Reading a DUF4447 binder one mutant at a time

The target is a DUF4447 family protein from the bacterium Kiloniella, and the chain used here may be only one domain of it. The binder is a 63-residue minibinder. Structures and binding outcomes alike come from a structure prediction model; nothing here is measured.

Target sequence: MTPAEFKTLRESLWLSQQDVADLANVQKRTVQYWESGNRPRGVPDDVSDLIKRLDALVEGTVLNVVEFITDCGEKPEKAVFLRYNSNEDLKKYKPHDHQALGSVKVHSAMVDRIRTALSRLDVETRITFMDPDKYEQWRLAEGFEDGEDTRAKWASQQVE

The site on the target has three parts. Helices supply a greasy surface (L57, T61, V65, F68, I69, M110, I114). A strand, E77 to F81, has an exposed edge. Around these lie charged residues, chiefly D71, K94, E148 and D149.

Starting binder: MLSKYNSLLQIIVYFKDKDGDIIYAVFLFSADKPEKKTILAKTKKGKKAKFIYEDGKIIIEFE

Structure prediction before any mutation:
């Protein structure tokens, strides 16, 4: 993987150099060296494999959403996505997603790629942040248990 | 169980039925190919709908 290819994949996943440093357990300066092309070996194979795996997870999910929308017998009116403000918020509600993707930024980049793909299909997209304080206050006042259906109901109200 | 999915994305998809009423369904996606199945969904007005994979198409039936 060339320095330019590594930088391109990193940026396409919305990861800073510090984010990659954290994922790879190195210092930010080491990531800067990989992208400058001044290192004798360039980006290590294990780091290259890590970022390729993240890209593959994201792209596989995007393609599955696009296929679903294309295969719909009825054209969707719109699609709504939740995204998360922090790694803490993603871990709280979607711990498996954080474990698989490594960062809330990769999750948000995936949402953006889907938005772009659906725009080409003329499907309106709406994106709202999960707001844990407002969501939990509303959920408890209504007497709802936390779950995928409850979070979807809350998200639907945010974009009405 | 849906809670055991290795889903990476929740999406809420809105449709307009033949009467002009807005319905929605919640879908969970991952990098894995979805299985061909009937998916039960709720409408915004509390009606039930199902999504059926048939001959490379997705058909929506309102209950």
């Amino acid at each position: 993987m060339t320095p330019a290819e590594f930088k391109t994949l990193r940026e396409s996943l919305w990861l800073s150099q510090q984010d990659v440093a954290d994922l790879a357990n190195v210092q930010k300066r080491t990531v800067q060296y990989w992208e400058s092309g001044n290192r004798p070996r360039g980006v290590p194979d294990d780091v290259s494999d890590l970022i390729k795996r993240l890209d593959a997870l994201v792209e596989g999910t995007v393609l599955n959403v696009v296929e679903f929308i294309t295969d719909c017998g009825e054209k969707p009116e719109k699609a709504v996505f939740l995204r998360y403000n922090s790694n803490e918020d993603l871990k709280k509600y979607k711990p498996h997603d954080h474990q698989a993707l490594g960062s809330v930024k990769v999750h948000s980049a995936m949402v953006d790629r889907i938005r772009t793909a659906l725009s080409r299909l003329d499907v309106e997209t709406r994106i709202t942040f999960m707001d844990p304080d407002k969501y939990e206050q509303w959920r408890l006042a209504e007497g709802f248990e936390d779950g995928e259906d409850t979070r979807a109901k809350w998200a639907s109200q945010q974009v009405e | 169980m849906l809670s055991k999915y290795n889903s990476l994305l929740q999406i809420i998809v809105y449709f307009k039925d033949k009467d002009g009423d807005i319905i929605y369904a919640v879908f969970l996606f991952s990098a894995d190919k979805p299985e061909k199945k009937t998916i039960l969904a709720k409408t915004k007005k509390g009606k039930k709908a199902k999504f059926i994979y048939e001959d490379g198409k997705i058909i929506i039936e309102f209950e």

The binder's first strand, roughly residues 8 to 16, runs along the target's edge strand, with backbone hydrogen bonds to E77, K78 and V80. Binder L8, L9 and I11 face greasy target residues, F29 and A31 cover the helix around N64, and I58 sits by F68 and D71. Each mutant below is built on the best design so far, which I'll call the current lead.

The first mutant is S7G+L8M+I58L. In the starting binder, S7 hydrogen-bonds to target K94, L8 sits against L101 and M110, and I58, on the last strand, touches F68, D71 and C72 while pairing with D71 through its backbone. Predicted affinity class for S7G+L8M+I58L: compromised. The model finds no reliable placement for the mutant, so there are no new contacts to read. The leucine and methionine are still greasy, and the contacts don't say which replacement matters. The starting binder remains the current lead.

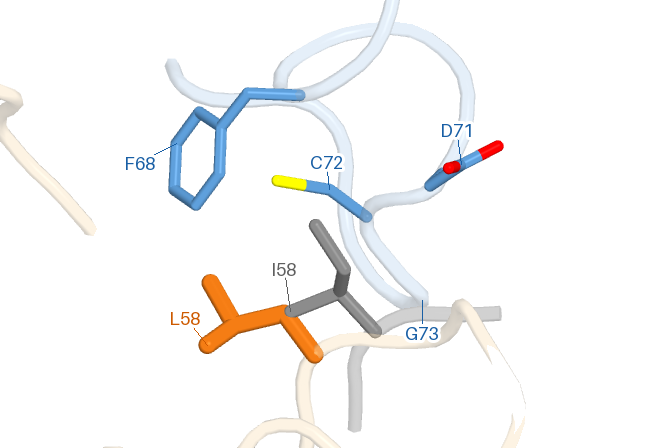
Close-up of I58L, with the old side chain in gray, the new one in orange and target residues F68, D71, C72 and G73 in blue. Throughout, dashed lines are the polar contacts of just the one model drawn; only those that persist from model to model count as bonds in the text.

Next comes Y14F+L28D+P34G+K36Y. Y14, mid-strand, pairs with target E77 and K78, rests on K78 and V80, and hydrogen-bonds to S156. L28 lies against E148, P34 touches N64 from a loop, and K36 has no steady partner. The predicted outcome of Y14F+L28D+P34G+K36Y is a large gain in binding to the target. F14 keeps the strand pairing and the packing but gives up the hydrogen bond to S156. D28 only grazes K94, G34 makes a backbone hydrogen bond to N64, and Y36 now rests on F68. That new aromatic contact is a likely contributor, though the four replacements can't be separated. All four carry forward in the new current lead.

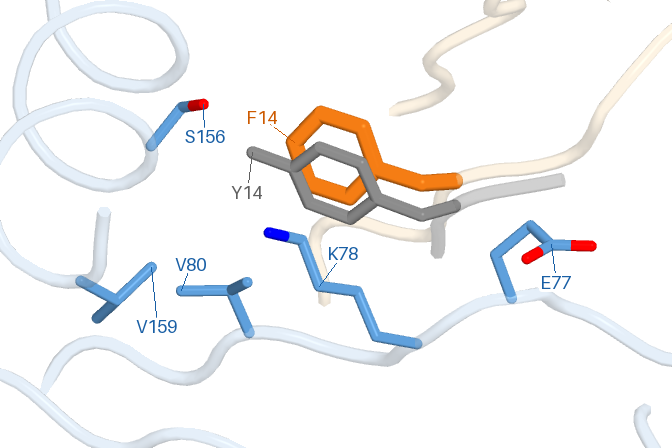
Close-up of Y14F with target residues E77, K78, V80, S156 and V159.

The next mutant is L9A+F27H+D28L+G34L. In the current lead, L9 fills a greasy patch formed by target T61, M110 and I114, F27 sits on F68, D28 grazes K94, and G34 holds N64 through its backbone. In this binder, L9A+F27H+D28L+G34L is predicted to reduce binding by a wide margin. A9 retains only faint contact with the patch. H27 still reaches F68, L28 does no more than D28 did, and L34 swaps the backbone hydrogen bond for packing on N64 and E67. The shortened side chain at 9 probably leaves greasy surface uncovered. The lead is unchanged.

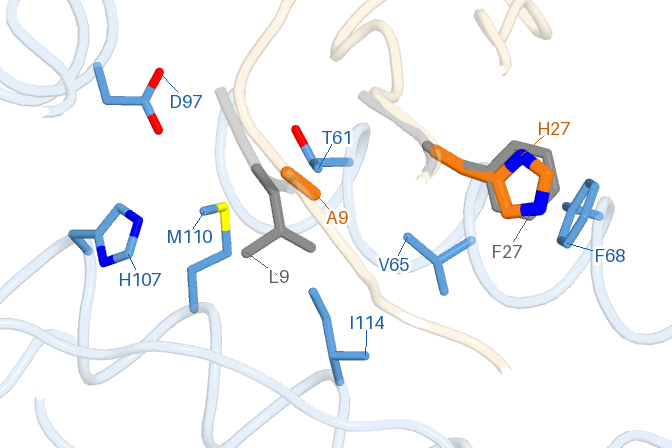
Close-up of L9A and F27H with target residues T61, V65, F68, D97, H107, M110 and I114.

S7K+G34S is a smaller change, with both positions in loops. S7 lies loosely near target D97, and G34 makes its backbone hydrogen bond to N64. S7K+G34S in the binder: predicted to weaken binding to the target, and strongly. Yet K7 stays loosely near D97, while S34 keeps the bond to N64 and adds one to E67. Elsewhere, L8 loses L101 and L40 loses E148. The local contacts don't explain so large a drop. The lead stays.

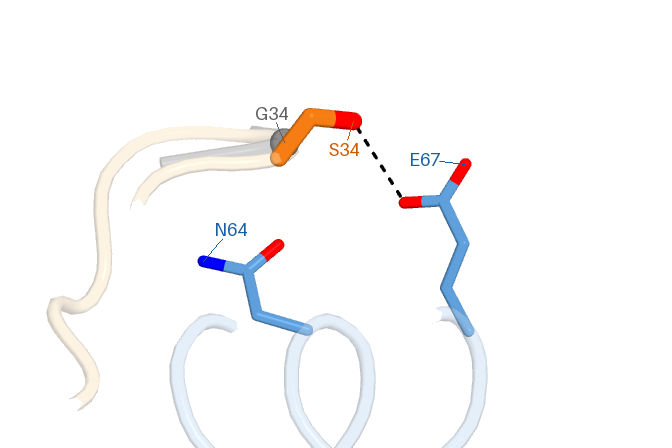
Close-up of G34S with target residues N64 and E67.

V13K+L40Y+I58T touches three strands. V13 sits on target P76, L40 lies against E148 and D149, and I58 covers F68 and D71 while its backbone pairs with D71 and G73. Predicted affinity class for V13K+L40Y+I58T: badly compromised. No trustworthy placement comes out, so the new contacts are unknown. One plausible factor is that threonine is smaller and more polar than isoleucine, which suits F68 less well. The lead is kept.

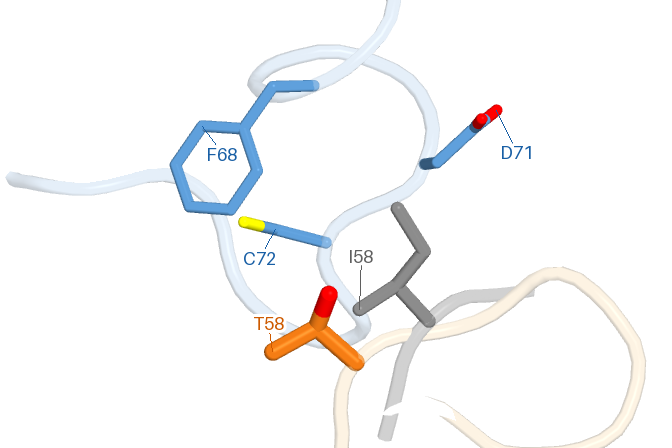
Close-up of I58T with target residues F68, D71 and C72.

In L8A+D28Y+A31L+D32E, L8 starts out against target L57, L101 and M110, D28 grazes K94, A31 nestles on L57 and G60, and D32 makes a backbone hydrogen bond to N64. The predicted outcome of L8A+D28Y+A31L+D32E is a loss of binding to the target. A8 is left with a backbone hydrogen bond to D97. Y28 rests on E148, L31 moves over to L101 and M110, and E32 loses N64. L31 takes up part of the surface L8 covered, but apparently not well enough to replace it. The lead doesn't change.

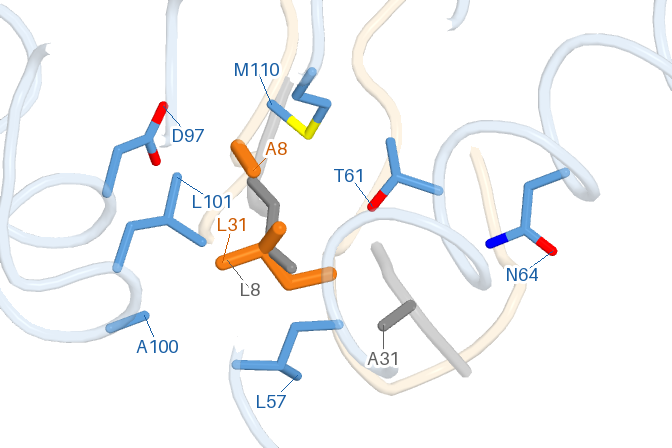
Close-up of L8A and A31L with target residues L57, T61, N64, D97, A100, L101 and M110.

I11E+E35Q+Y36I+K42M follows. I11 sits between target V65 and F81, E35 brushes N64, Y36 rests on F68, and K42 forms a salt bridge with D149, though K153 is also close. In this binder, I11E+E35Q+Y36I+K42M is predicted to reduce binding severely. The placement is again unreliable. A negative charge at 11, facing two greasy residues, is a likely problem, but the other three replacements may share the blame. The lead stands.

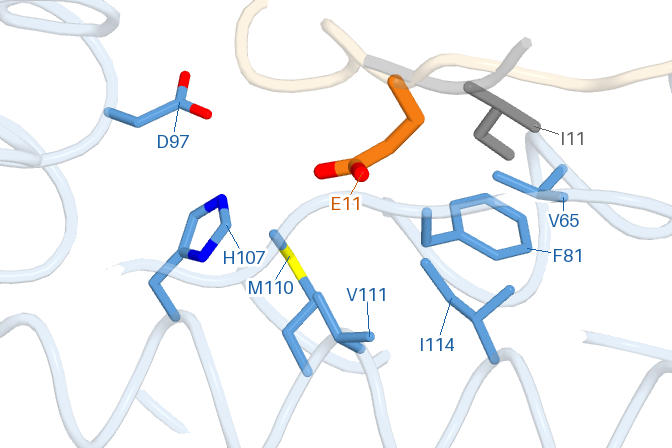
Close-up of I11E with target residues V65, F81, D97, H107, M110, V111 and I114.

Q10M+F14W+K16R+F29Y keeps to the first two strands. Q10 packs on target K94 and hydrogen-bonds to E148, F14 rests on K78, V80 and S156, K16 lies on E77, and F29 covers N64, V65 and F68. Q10M+F14W+K16R+F29Y in the binder: predicted to weaken binding to the target by a large amount. On paper there are gains. W14 adds V159, E160 and a hydrogen bond to S156, and R16 forms a salt bridge with E77. But the whole binder shifts, Y29 leaves its three partners for a faint touch on K94, and A31 loses L57 and G60. The bulkier tryptophan may be part of what forces the shift. The lead is retained.

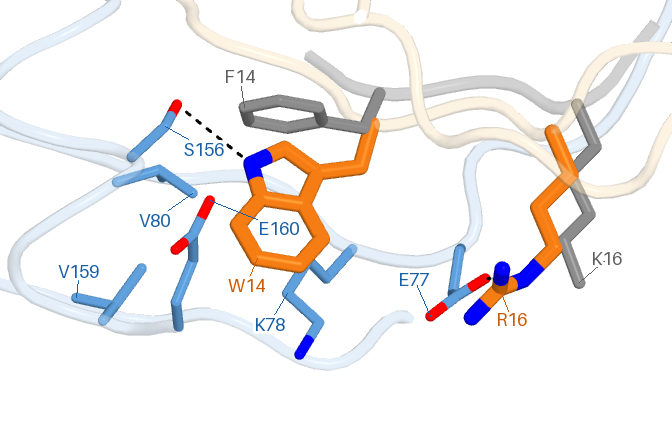
Close-up of F14W and K16R with target residues E77, K78, V80, S156, V159 and E160.

D32K+E61K+E63I works mostly away from the target. D32 holds target N64 through its backbone, while E61 and E63, near the chain's end, have no steady contact. Predicted affinity class for D32K+E61K+E63I: improved. K32 keeps the same backbone hydrogen bond, and K61 and I63 still touch nothing steadily. The contacts don't explain the gain. These three replacements join the earlier four in the new current lead.

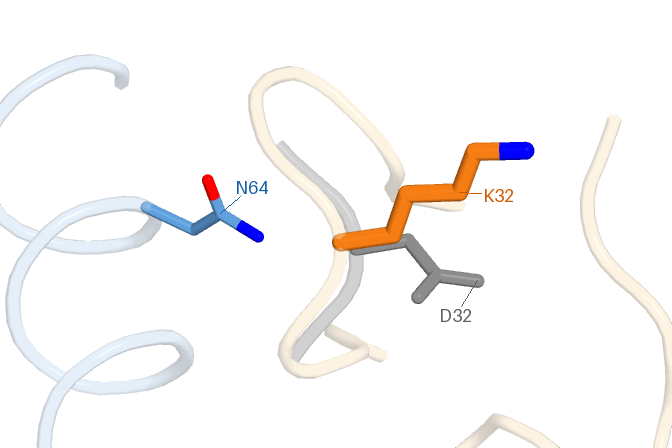
Close-up of D32K with target residue N64.

L9D+L40A+K57R returns to position 9. L9 covers target T61, M110 and I114, L40 lies on E148 and D149, and K57 rests on G73. The predicted outcome of L9D+L40A+K57R is a loss of binding to the target. D9 still touches M110 and I114 but not T61, A40 keeps only D149, and R57 has just a loose hold near D71 and G73. Q10 also loses K94 and E148, while D28 gains a salt bridge with K94. A charged aspartate against greasy M110 and I114 is a likely cost. The lead remains.

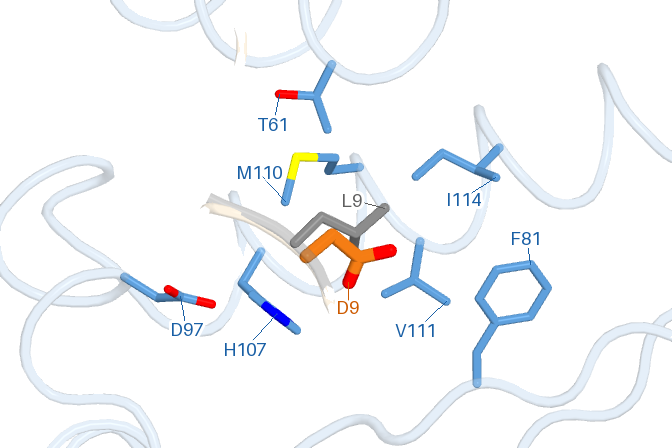
Close-up of L9D with target residues T61, F81, D97, H107, M110, V111 and I114.

S7N+F14Y+F29L+A31G puts the starting tyrosine back at 14. S7 is loosely near target H96 and D97, F14 pairs with E77 and K78 and packs on K78, V80 and S156, F29 covers N64, V65 and F68, and A31 sits on L57 and G60. In this binder, S7N+F14Y+F29L+A31G is predicted to reduce binding sharply. Y14 gains hydrogen bonds to the side chain and backbone of S156 but pairs only with K78. L29 loses N64, and G31 loses both L57 and G60. The smaller side chains at 29 and 31 probably cover the helix less well. The lead is as before.

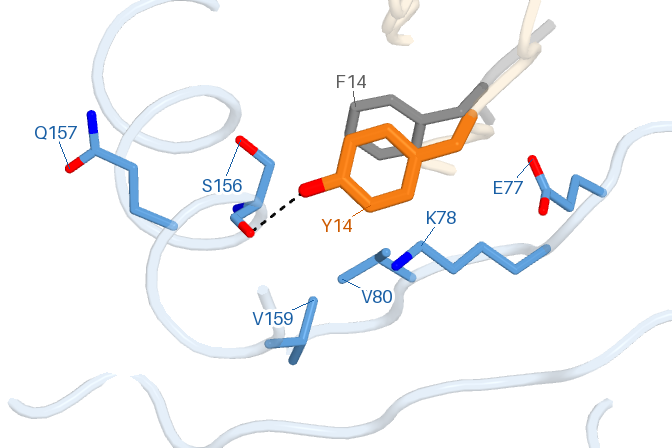
Close-up of F14Y with target residues E77, K78, V80, S156, Q157 and V159.

In I11K+V13I+L40F+K57G, I11 packs on target V65 and F81, V13 on P76, L40 on E148 and D149, and K57 on G73. I11K+V13I+L40F+K57G in the binder: predicted to weaken binding to the target greatly. K11, I13 and F40 all keep their partners, and only G57 visibly lets go, with a trace of contact at D71. The contact list alone doesn't account for the drop, though a charged lysine beside V65 and F81 is a reasonable suspect. The lead holds.

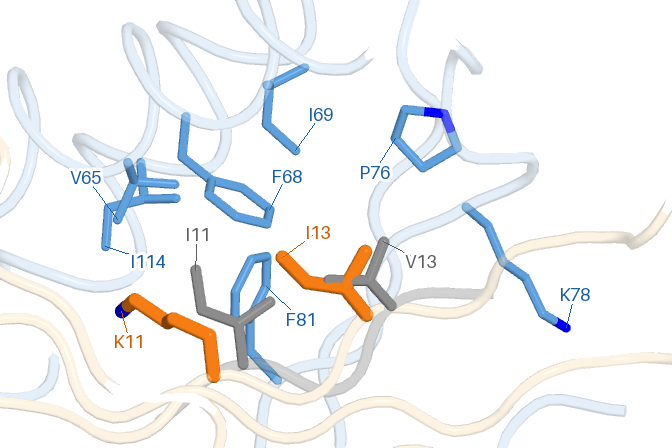
Close-up of I11K and V13I with target residues V65, F68, I69, P76, K78, F81 and I114.

L8V+Q10W+L40Y comes next. L8 covers target L57, L101 and M110, Q10 packs on K94 and hydrogen-bonds to E148, and L40 lies on E148 and D149. Predicted affinity class for L8V+Q10W+L40Y: compromised. V8 reaches T61 and M110 but loses L57 and L101. W10 spreads over K94, E148, R151 and A152 without the hydrogen bond, and Y40 moves to K153 and S156. Valine's shorter side chain may explain the lost greasy contacts, and the broad tryptophan doesn't make up for the whole. The lead is untouched.

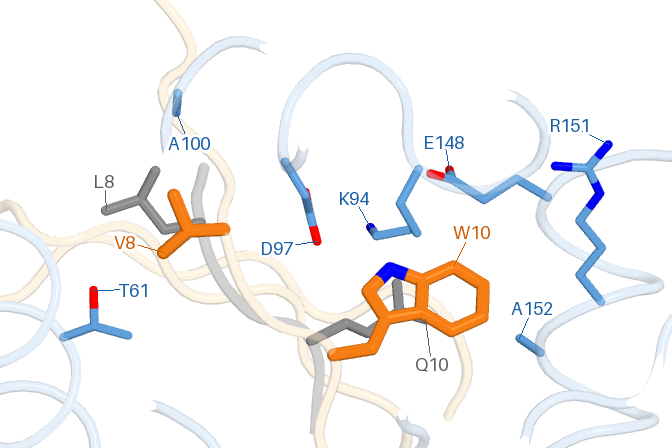
Close-up of L8V and Q10W with target residues T61, K94, D97, A100, E148, R151 and A152.

L9A+F29L+A31D+K33D changes four positions. L9 covers target T61, M110 and I114, F29 covers N64, V65 and F68, A31 sits on L57 and G60, and K33 brushes N64 and E67. The predicted outcome of L9A+F29L+A31D+K33D is a heavy loss of binding to the target. A9 barely reaches T61, L29 drops N64, and D31 and D33 have no steady contact. Much greasy cover disappears at once, which likely matters, but the shares can't be split. The lead carries on.

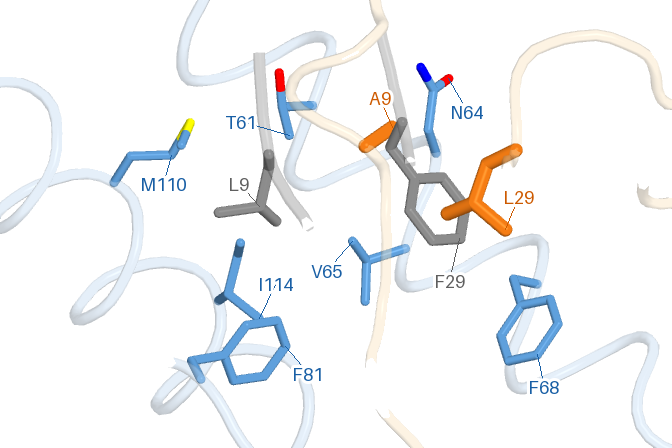
Close-up of L9A and F29L with target residues T61, N64, V65, F68, F81, M110 and I114.

In Y5N+L9K+F14M+V26T, Y5 has no steady partner, L9 covers target T61, M110 and I114, F14 pairs with E77 and K78 and packs on K78, V80 and S156, and V26 brushes A152. In this binder, Y5N+L9K+F14M+V26T is predicted to reduce binding drastically. The model can't place the mutant with confidence. A lysine charge in the greasy patch around M110 is one likely reason. The lead is still the same.

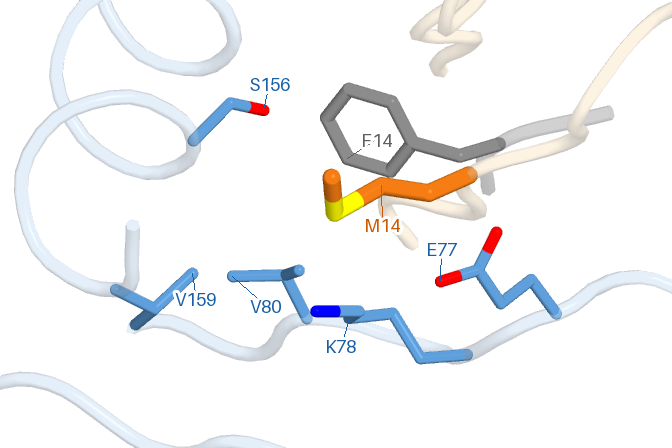
Close-up of F14M with target residues E77, K78, V80, S156 and V159.

I11M+F27V replaces two greasy residues with two others. I11 packs on target V65 and F81, and F27 on F68. I11M+F27V in the binder: predicted to strengthen binding to the target. M11 keeps both partners and adds F68, I69 and A79. The smaller V27 stays on F68, and binder F51 now reaches F68 too. Methionine's longer, flexible side chain probably helps it cover more greasy surface, though the pair was tested only together. Both replacements enter the new current lead.

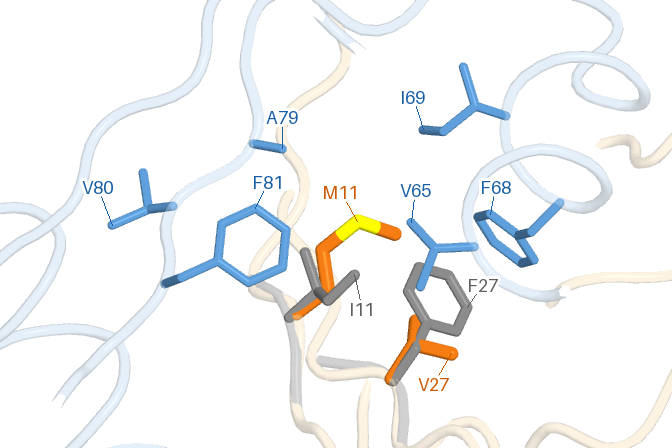
Close-up of I11M and F27V with target residues V65, F68, I69, A79, V80 and F81.

L8K+A31T+I39K+I58H is next. L8 packs on target L57 and L101, A31 on L57 and G60, I39 on E148, and I58 on F68 and D71 with backbone pairing to D71 and G73. Predicted affinity class for L8K+A31T+I39K+I58H: severely compromised. K39 gains salt bridges with E148 and D149, and H58 keeps its partners and adds C72. But K8 has only backbone hydrogen bonds to K94 and D97, and T31 loses G60. Trading greasy L8 for a charged residue likely costs more than the new salt bridges return. The lead survives.

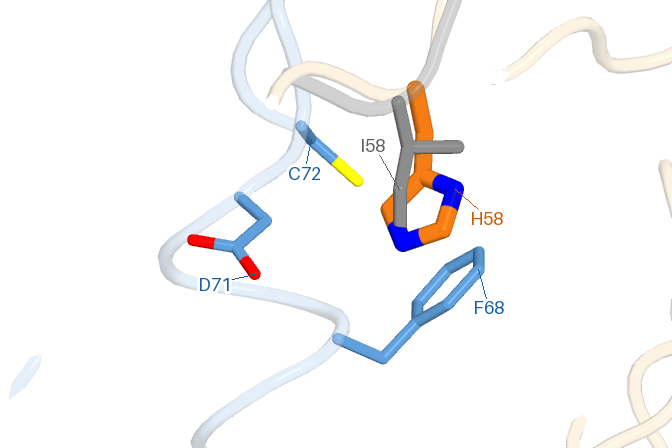
Close-up of I58H with target residues F68, D71 and C72.

In L9A+V26P+K32D, L9 covers target T61, F81, M110 and I114, V26 brushes E148 and A152, and K32 holds N64 through its backbone. The predicted outcome of L9A+V26P+K32D is a large loss of binding to the target. A9 keeps only M110, P26 packs on A152, and D32 makes the same backbone hydrogen bond as K32. Q10 loses K94 and L40 loses E148. Alanine is probably too small for the patch at 9, though proline in a strand may also do harm. The lead is not replaced.

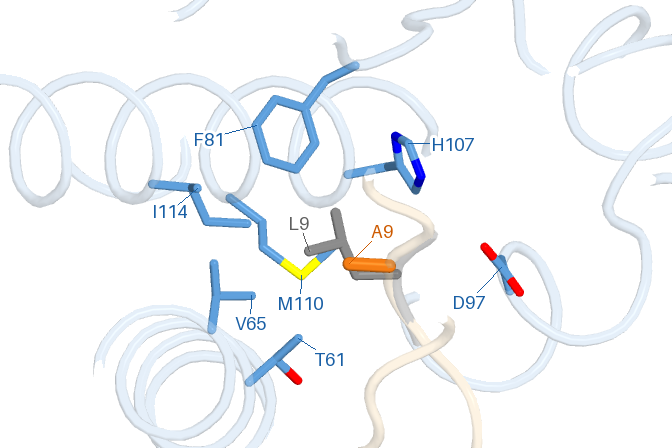
Close-up of L9A with target residues T61, V65, F81, D97, H107, M110 and I114.

So the overall best is the lead set by I11M+F27V. It carries I11M, Y14F, F27V, L28D, D32K, P34G, K36Y, E61K and E63I relative to the start, and its predicted binding is far better than the starting binder's.

Best design: MLSKYNSLLQMIVFFKDKDGDIIYAVVDFSAKKGEYKTILAKTKKGKKAKFIYEDGKIIIKFI

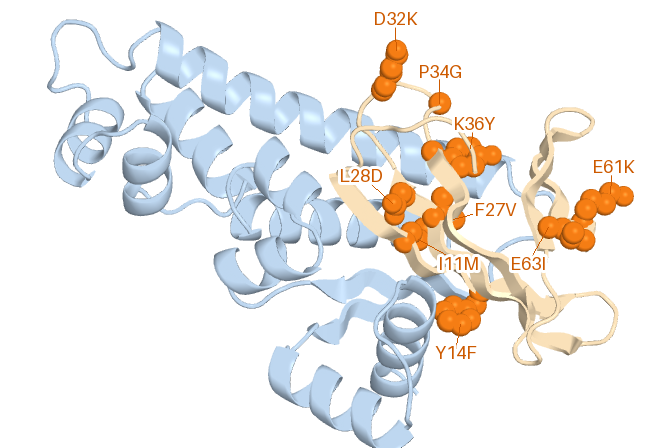
The whole final complex, with the target in pale blue, the binder in pale orange and the side chains that differ from the start as orange spheres.

What does this target want from a binder? The predictions favor a first strand that pairs with target E77, K78 and V80 and presents greasy side chains. Leucine fits at 8 and 9: every mutant that replaces either one is predicted to bind worse, whether the newcomer is small, charged or merely a different greasy residue. Position 11 wants a greasy side chain, with methionine favored over isoleucine alongside F27V, while mutants with glutamate or lysine there fare far worse. Phenylalanine looks best at 14, since mutants carrying tryptophan, methionine or a restored tyrosine all lose ground, even when they gain hydrogen bonds to S156.

Around the helix, keep phenylalanine at 29 and alanine at 31, keep glycine at 34 for its backbone bond to N64, and keep tyrosine at 36 over F68. At the edges, Q10 touches K94 and E148, L40 lies on E148 and D149, K42 pairs with D149, and I58 covers F68 and D71. No mutant that changes any of these four is predicted to improve on its lead.

Avoid charge or lost bulk facing the greasy patch, and don't count on a new salt bridge or hydrogen bond to pay for it. Hold all this with some caution. Every mutant combines replacements, so no single one is proven responsible, and the gain from D32K+E61K+E63I has no explanation in the contacts.